# Fitting a nanobody to the helical surface of DinB

A helical surface that mixes hydrocarbon with charged and polar groups poses a double problem. A binder must cover the nonpolar patches while offering partners to the polar groups that it takes away from water. Such a surface was the target here, on the damage-inducible protein DinB from Acinetobacter, and the binder was a nanobody. Every structure and every verdict on binding below was computed, not measured.

Target sequence: MNFEKLFLYKQWSDQRLFKAIDQIDQVQYLEDYNFAKQQFNHMIIVEELFRSRLENKKTVHTQTNTEFLPSLDELRHRIAESHLWFIEFVQNIQLDQLAEIIHFQFIDKKTGSLSIEEILFHVINHGTYHRGNIAHALHHAQVVHPADTYTVFIHQYEPERRVE

Starting nanobody: QVQLVESGGGSVQAGGSLRLSCAASGSIKDMLLLGWYRQAPGKQRELVAAIIDPDVPNYADFVKGRFTISRDNAKNTVYLQMNSLKPEDTAVYYCKALEIVYTRGIRITEYWGQGTQVTVSS

A model of the two together, with the target as the first chain:
């Protein structure tokens, strides 16, 4: 599995949806705006939790959602930092490290374990799930849903693969 | 290939300022990351500041408030304005760029400059 390409895709896709959230008319569509921010905030918290586990560091998060939503600007800075960290992590990881098992406690204090490869896939897959929820809110708010799927990303950067 | 050349290093007294420049031989407007890293003798290279695509500044905790990263796409140059310098800022400062290259597949290519010495005396 090519994690460099997958995390480049995740960054590209997250940025496109983030720009779309910024276009929501907050006077008319406040509920959709807040839902989209909640989904993005949750996605970021989960990424930050798994980063802390991969770094073997304590996390600052006690929940996967927050009572008060961060500003869009705060979310923008946090997701950009997360994108950079994961991109550099997958760029520097050795192939034999992907099978390494990480043991950790979930927020609910239950224990579990995942390989590094499984954590990386989860971050990608979890992000796609929540972008789907955000896309629904964008549609309801009458914001044009950006073309943000993996095939669009691939063909934008490798246009020769889309022949007529 | 992109070449990166740093300039603006030198010696300064504590509390002083320096402005580092990194000139690129090609376009920097579409880089995934443009950043400054530093390495003191006997230490690992560490992030100082970066601009992450699409234009988000990111600073290491130890330099927030004192340094400002910026870029000039027309001159293909990235800058690090360093204020309130401390002796512990003494290091070789390196410019880094990450580029998505899509000839013959999508991949990340990393570019580093040669480094410029910054020395802060007490």
């Amino acid at each position: 599995m090519n994690f460099e390409k997958l995390f480049l895709y995740k960054q590209w896709s997250d940025q496109r949806l983030f720009k779309a959230i910024d276009q929501i008319d907050q006077v008319q569509y406040l509920e959709d705006y807040n839902f989209a921010k909640q989904q993005f905030n949750h996605m970021i918290i989960v990424e930050e939790l798994f980063r802390s586990r991969l770094e073997n560091k304590k996390t600052v998060h006690t929940q996967t959602n927050t009572e008060f939503l961060p500003s869009l600007d705060e979310l923008r800075h946090r997701i950009a930092e997360s994108h950079l960290w994961f991109i550099e992590f997958v760029q520097n990881i050795q192939l034999d490290q992907l099978a390494e098992i990480i043991h950790f406690q979930f927020i609910d204090k239950k224990t579990g374990s995942l390989s590094i490869e499984e954590i990386l896939f989860h971050v990608i897959n979890h992000g796609t799930y929540h972008r789907g929820n955000i896309a629904h809110a964008l549609h309801h708010a009458q914001v044009v849903h950006p073309a943000d799927t993996y095939t669009v990303f691939i063909h934008q950067y490798e246009p020769e693969r889309r022949v007529e | 290939q992109v070449q990166l050349v740093e300039s603006g290093g030198g010696s300064v007294q504590a509390g002083g300022s320096l402005r580092l420049s990194c000139a690129a031989s090609g376009s920097i407007k579409d880089m995934l990351l443009l950043g400054w890293y530093r390495q003191a003798p006997g230490k690992q290279r560490e992030l100082v500041a970066a601009i992450i695509d699409p234009d988000v500044p990111n600073y290491a905790d130890f330099v927030k408030g004192r340094f400002t990263i910026s870029r000039d796409n027309a001159k293909n140059t990235v800058y690090l304005q360093m204020n309130s310098l401390k002796p512990e800022d003494t290091a070789v400062y390196y410019c880094k760029a990450l580029e998505i290259v899509y000839t013959r597949g999508i991949r990340i290519t990393e570019y580093w400059g040669q480094g410029t010495q910054v020395t802060v005396s007490s």

Residues are numbered sequentially along each chain, not by an antibody scheme. In the starting model, the nanobody's CDR1 touched target Leu8, Leu84 and Ile87, while CDR2 lay against Gln15, His77, Ala80 and Leu84. CDR3 reached from target Glu4 and Leu8 to the stretch between Phe153 and Glu158. Binder Tyr37 and Lys96 both engaged target Glu88.

All changes were made in the nanobody. Each candidate was built from, and compared with, the best design so far, called the reference.

## Contacts across the binding loops

The CDR2 change P54K left predicted binding about the same. Pro54 had rested against target Gln15, whereas lysine found no lasting partner. Meanwhile, binder Asp53 gained a hydrogen bond to target Gln11 and closer contact with Gln11 and Gln15, which may have offset the loss. The starting design remained the reference.

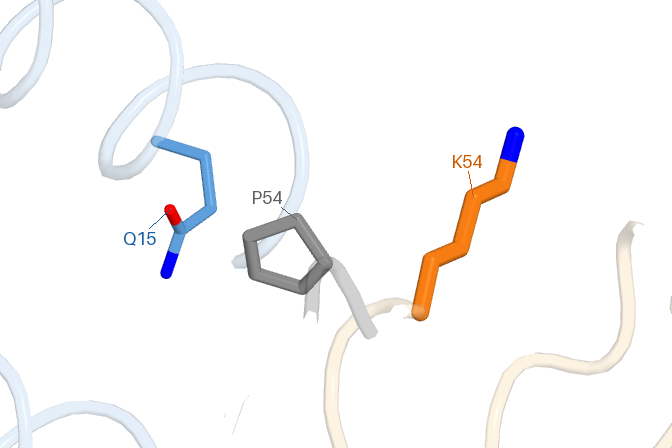
P54K beside target Gln15, with the old side chain in gray, the new one in orange and the target in blue. These views use one predicted model apiece and draw its polar contacts as dashes; some don't hold up in repeat predictions, and the text doesn't count them.

V56L+L98N was predicted to bind worse. Val56 in CDR2 had touched target His77 and Ala80, and Leu98 in CDR3 had grazed target Gln91. The candidate could not be placed reliably on DinB, so neither the longer side chain at 56 nor the polar one at 98 could be singled out. Both were dropped.

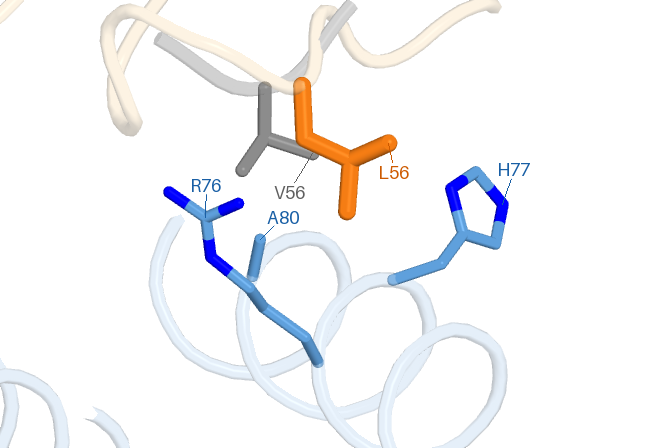
V56L with target Arg76, His77 and Ala80.

L32Y+Y102L also came out behind in the prediction. Leu32 in CDR1 had bridged target Leu8 and Ile87, and Tyr102 in CDR3 had leaned on target Tyr157. A bulky phenol may fit poorly between two aliphatic residues, but the candidate's binding geometry was too uncertain to show this, and the pair was discarded.

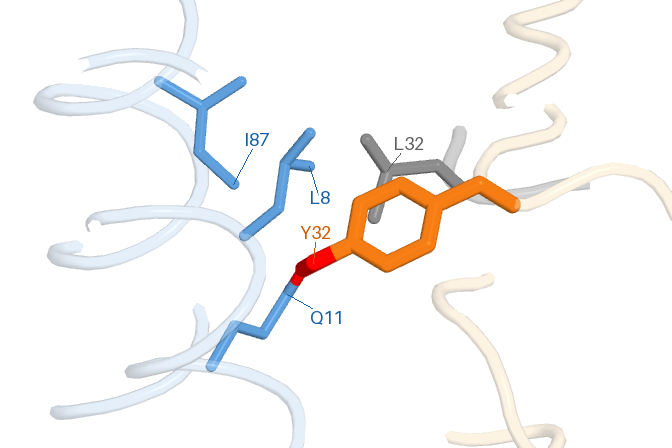
L32Y with target Leu8, Gln11 and Ile87.

L33R+G105L was expected to hurt binding. Leu33 in CDR1 had made a hydrophobic contact with target Leu84, while Gly105 in CDR3 only skimmed target Glu158. No dependable arrangement emerged for the candidate. Placing a charge against leucine and restricting a flexible loop were both plausible costs, and the reference stood.

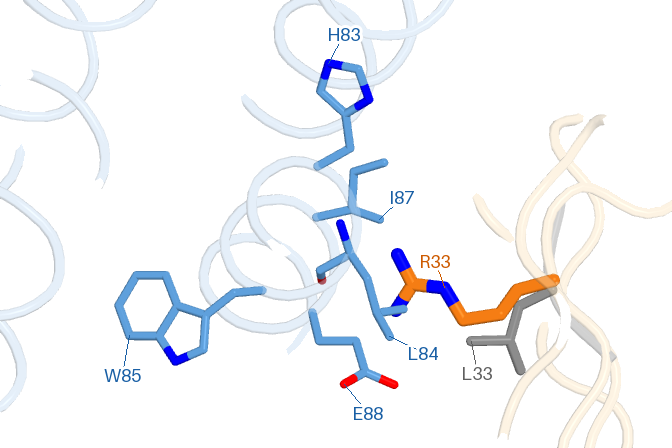
L33R, laid onto the earlier design's pose, with target His83, Leu84, Trp85, Ile87 and Glu88.

## The helix around target Ala80 and the reach of CDR3

N58L was predicted to bind far better. Asn58 in CDR2 had made only glancing contact with target Glu81 and Leu84. Leucine settled against both and reached Ala80 as well, while framework Tyr37 added contact with target Glu88. Leucine is close to asparagine in size but has no amide to strip of water, which probably suited this largely nonpolar patch. The candidate became the reference.

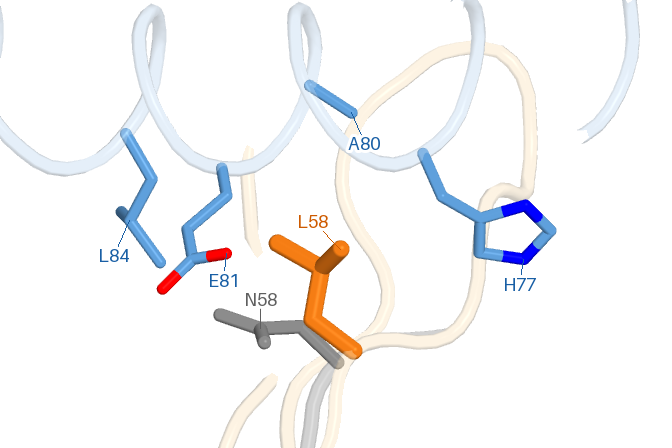
N58L with target His77, Ala80, Glu81 and Leu84.

I100Y+I106V, both in CDR3, fell far behind in the prediction. Ile100 had covered target Leu8, and Ile106 had nestled among target Lys5, Phe153, Ile154 and Tyr157. Enlarging one side chain and shortening the other may have spoiled a close fit, although the model gave no trustworthy placement to confirm it. Both isoleucines stayed.

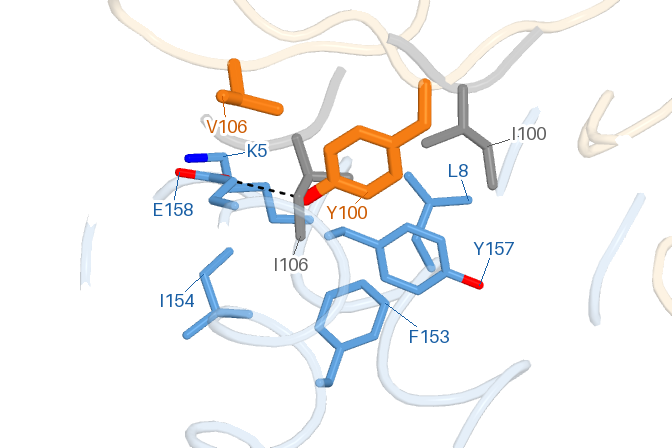
I106V and I100Y with target Lys5, Leu8, Phe153, Ile154, Tyr157 and Glu158.

V56I was expected to help. In the current reference, Val56 touched target Arg76 and Ala80, and isoleucine kept the same partners, so the contacts alone did not explain the gain. One extra carbon, with valine's branching near the backbone preserved, may have filled the space more snugly. Ile56 was carried forward.

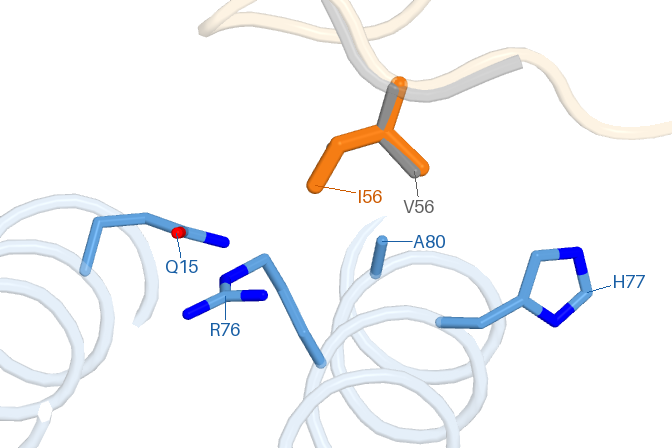
V56I with target Gln15, Arg76, His77 and Ala80.

I56L+I106R was predicted to bind far worse and was set aside. Ile56 had lain against target Arg76 and Ala80, and Ile106 against target Lys5, Phe153, Ile154, Tyr157 and Glu158. The new complex was too uncertain to read. Arginine seemed ill suited to a mostly hydrophobic cluster beside a lysine, but Leu56 had appeared in an earlier unfavorable pair and could share the responsibility.

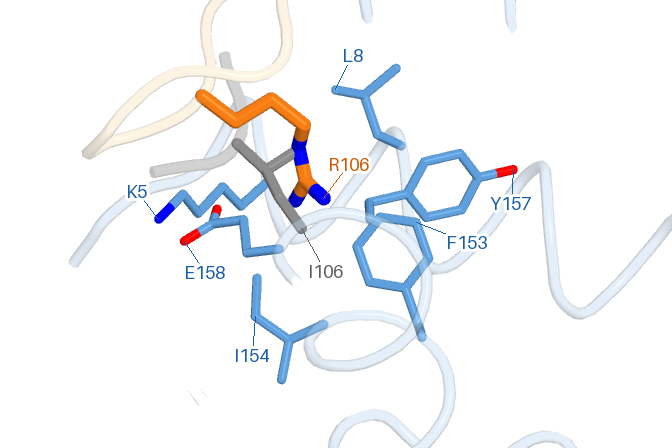
I106R with target Lys5, Leu8, Phe153, Ile154, Tyr157 and Glu158.

## The CDR2 turn and the neighboring contacts

P54G+P57K came out ahead in the prediction and became the reference. Gly54 kept only a trace of proline's contact with target Gln15, and position 57 remained marginal to target His77. The gains lay elsewhere: binder Leu47 met target Leu84, binder Ile52 met target Ala80, and binder Asp53 hydrogen-bonded to target Gln11. Removing two rigid prolines may have let the loop settle, though neither change was tested alone.

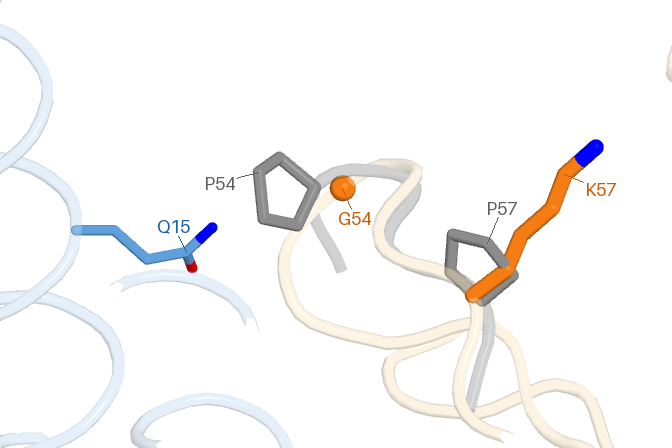
P54G and P57K, with target Gln15.

L33F+K96R was expected to hurt binding greatly. Phe33 still touched target Leu84, and Arg96 in CDR3 preserved the salt bridge to target Glu88. Binder Asp53 even gained a hydrogen bond to target Gln15, and binder Asp55 a salt bridge to target Arg76. However, binder Leu32 lost target Leu8, Leu47 lost Leu84, and Tyr37 lost its hydrogen bond to Glu88. The larger side chains may have displaced their neighbors, and neither was kept.

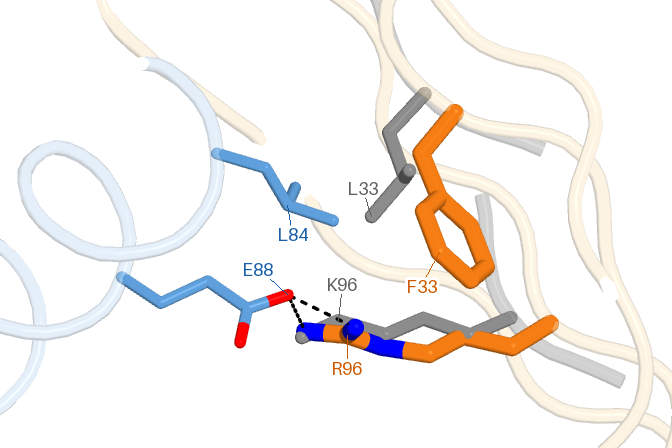
L33F and K96R with target Leu84 and Glu88.

D53N was predicted to bind far worse. Asp53 had hydrogen-bonded to target Gln11 and His83, made a backbone hydrogen bond with Gln15, and fitted against Gln15, Ala80 and His83. Asparagine had only a hydrogen bond to Gln15, and binder Leu32, Leu47 and Ile52 each lost a hydrophobic contact. Since the two side chains are nearly the same shape, the carboxylate's charge or its two acceptor oxygens probably mattered. Asp53 stayed.

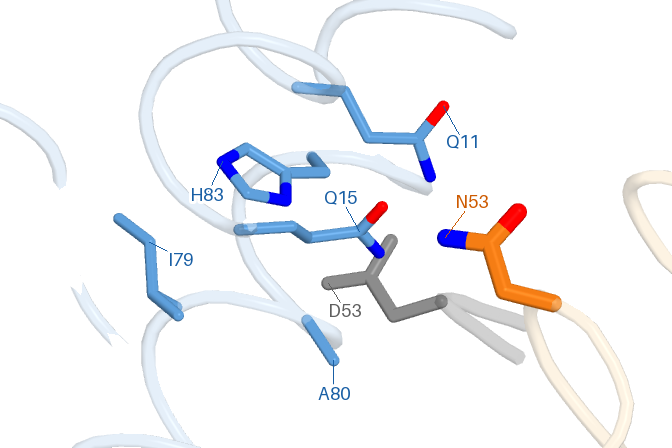
D53N with target Gln11, Gln15, Ile79, Ala80 and His83.

G54I also landed far behind the reference in the prediction. Glycine had merely brushed target Gln15, but isoleucine made no consistent contact at all. Although binder Asp53 and Ile106 gained hydrogen bonds, binder Leu32, Leu47 and Ile52 lost target Leu8, Leu84 and His83, respectively. A branched residue may have hindered the backbone shape that glycine allowed, and the change was dropped.

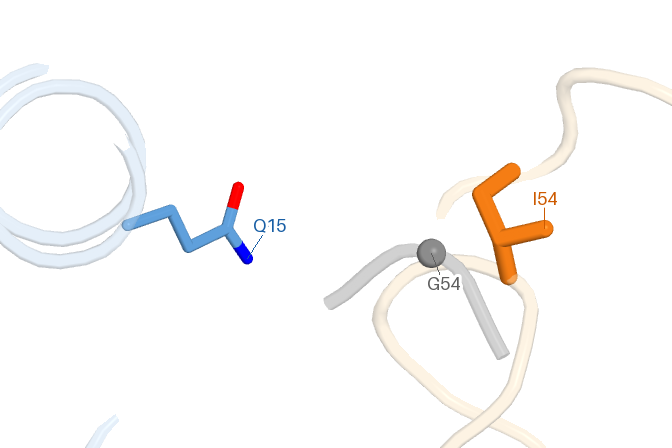
G54I beside target Gln15.

D53S brought a large fall in predicted binding and was not kept. Serine hydrogen-bonded to target Gln11 and Gln15 but lacked aspartate's bond to His83 and its close fit against the helices. Binder Ile52, Leu58 and Leu98 also lost contact with target His83, Leu84 and Gln91, respectively. A short, neutral hydroxyl apparently could not do the whole job of the carboxylate.

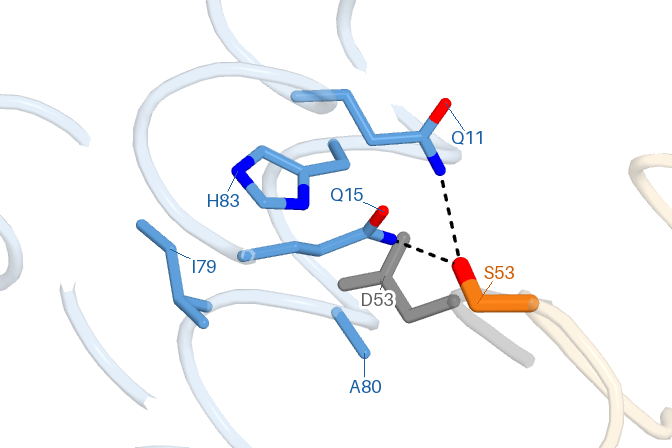
D53S with target Gln11, Gln15, Ile79, Ala80 and His83.

G54H was expected to hurt substantially. Histidine gave up glycine's faint contact with target Gln15 and found no stable replacement. The same hydrogen bonds appeared as with isoleucine, and binder Leu32, Leu47 and Ile52 again lost contacts. Similar losses from such different side chains suggested that this position served the loop's shape more than direct binding. Gly54 remained.

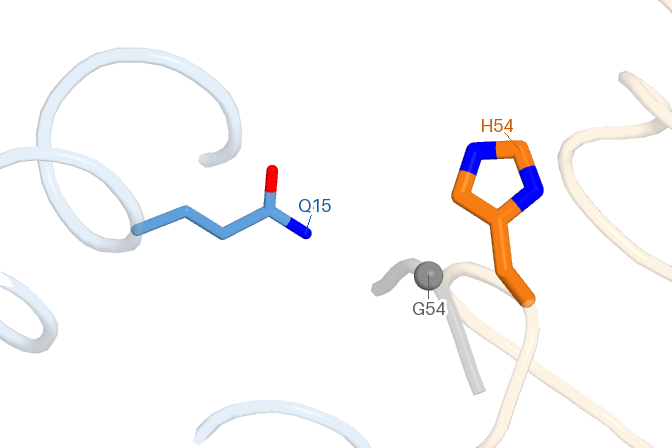
G54H beside target Gln15.

D53E was predicted to bind worse, though by less than the neutral replacements. Glutamate preserved the hydrogen bonds to target Gln11 and His83 but lost the backbone bond with Gln15. Binder Ile52 came away from target Ala80 and His83, and binder Leu47 from target Leu84. The charge seemed appropriate, but the extra methylene may have pushed the loop outward. The reference kept aspartate.

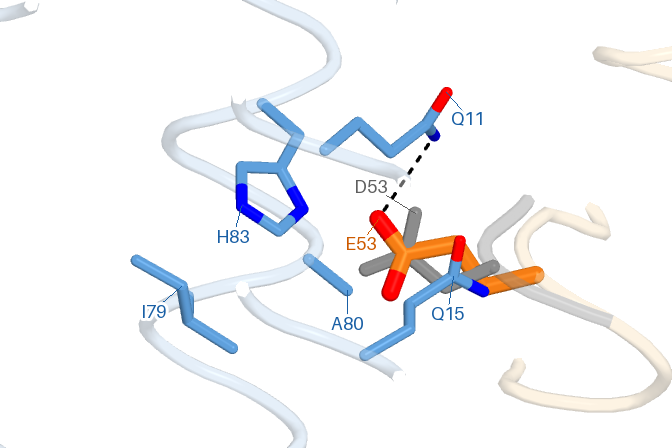
D53E with target Gln11, Gln15, Ile79, Ala80 and His83.

## CDR3 and the edges of the site

Y102V+E110T, both in CDR3, came out ahead in the prediction. Val102 retained tyrosine's contact with target Tyr157 and added Glu158, while binder Ile100 now reached Tyr157 too. Thr110 formed a hydrogen bond to target Gln91, which Glu110 had scarcely met. Less bulk at 102 and less negative charge near an acidic surface could each have contributed. The pair entered the reference together.

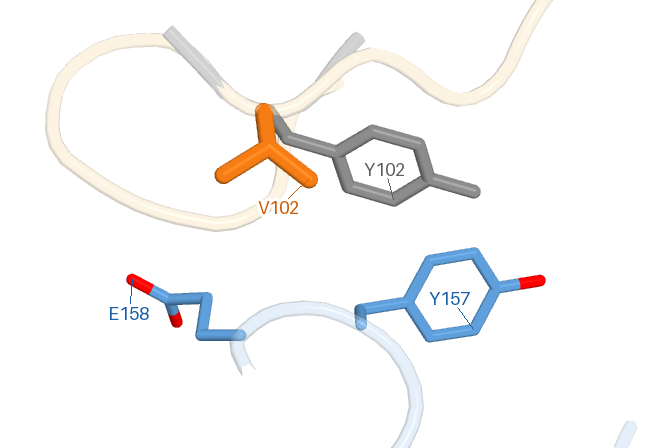
Y102V with target Tyr157 and Glu158.

L32I+I108T made no clear difference to predicted binding. Ile32 only grazed target Leu8 and Gln11, where leucine had sat firmly against Leu8 and Ile87. In CDR3, Thr108 kept isoleucine's contacts with target Glu4 and Leu8 and hydrogen-bonded to Glu4 and Gln91, but binder Thr110 lost its own bond to Gln91. Gains and losses may have cancelled, and the reference was unchanged.

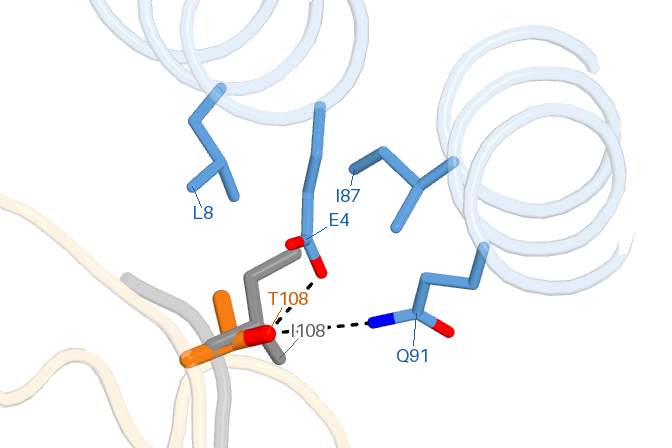
I108T with target Glu4, Leu8, Ile87 and Gln91.

K57G came out level in the prediction and was not adopted. Lysine and glycine alike had minimal contact with target His77. This suggested that the earlier gain from P54G+P57K owed little to the lysine side chain itself, although the removal of Pro57 might still have mattered.

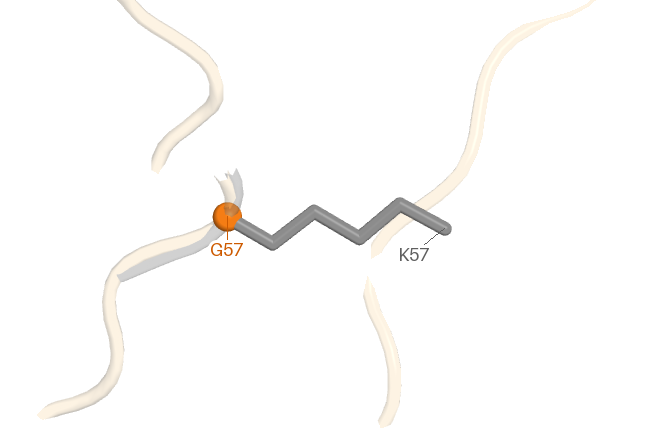
K57G, with no target residue close enough to be drawn.

## What this surface asks of a binder

The best design combined P54G, V56I, P57K, N58L, Y102V and E110T. It had a confidently modelled interface and was predicted to bind far better than the starting nanobody.

Final nanobody: QVQLVESGGGSVQAGGSLRLSCAASGSIKDMLLLGWYRQAPGKQRELVAAIIDGDIKLYADFVKGRFTISRDNAKNTVYLQMNSLKPEDTAVYYCKALEIVVTRGIRITTYWGQGTQVTVSS

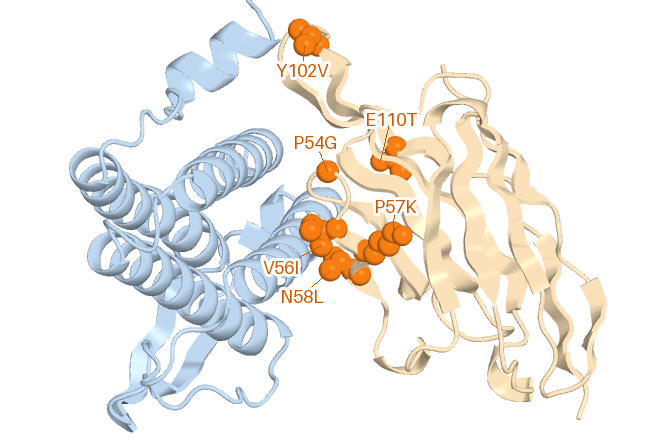
The final complex, with the target in pale blue, the binder in pale orange and the side chains that differ from the start as orange spheres.

The predictions favored aliphatic cover for the helix bearing target Ala80 and Leu84. Binder Leu58 and Ile56 were each supported by a single change, and worked alongside Leu33 and Ile52. A second nonpolar group, binder Leu32, Ile100, Val102 and Ile106, covered target Leu8, Ile87 and the region from Phe153 to Tyr157, though evidence there came only from paired changes.

The favored polar contacts were specific. Binder position 53 called for a short carboxylate to engage target Gln11 and His83, with glycine beside it at 54. Binder Tyr37 and Lys96 partnered target Glu88, and Thr110 suited target Gln91. Position 57 accepted either lysine or glycine.

The predictions argued against neutralizing or lengthening Asp53 and against replacing Gly54 with a bulky residue. Less certainly, they disfavored aromatic residues at binder positions 32, 33 and 100, arginine at 33, 96 and 106, and leucine at 56. Added hydrogen bonds or salt bridges did not rescue candidates that loosened the surrounding hydrophobic contacts.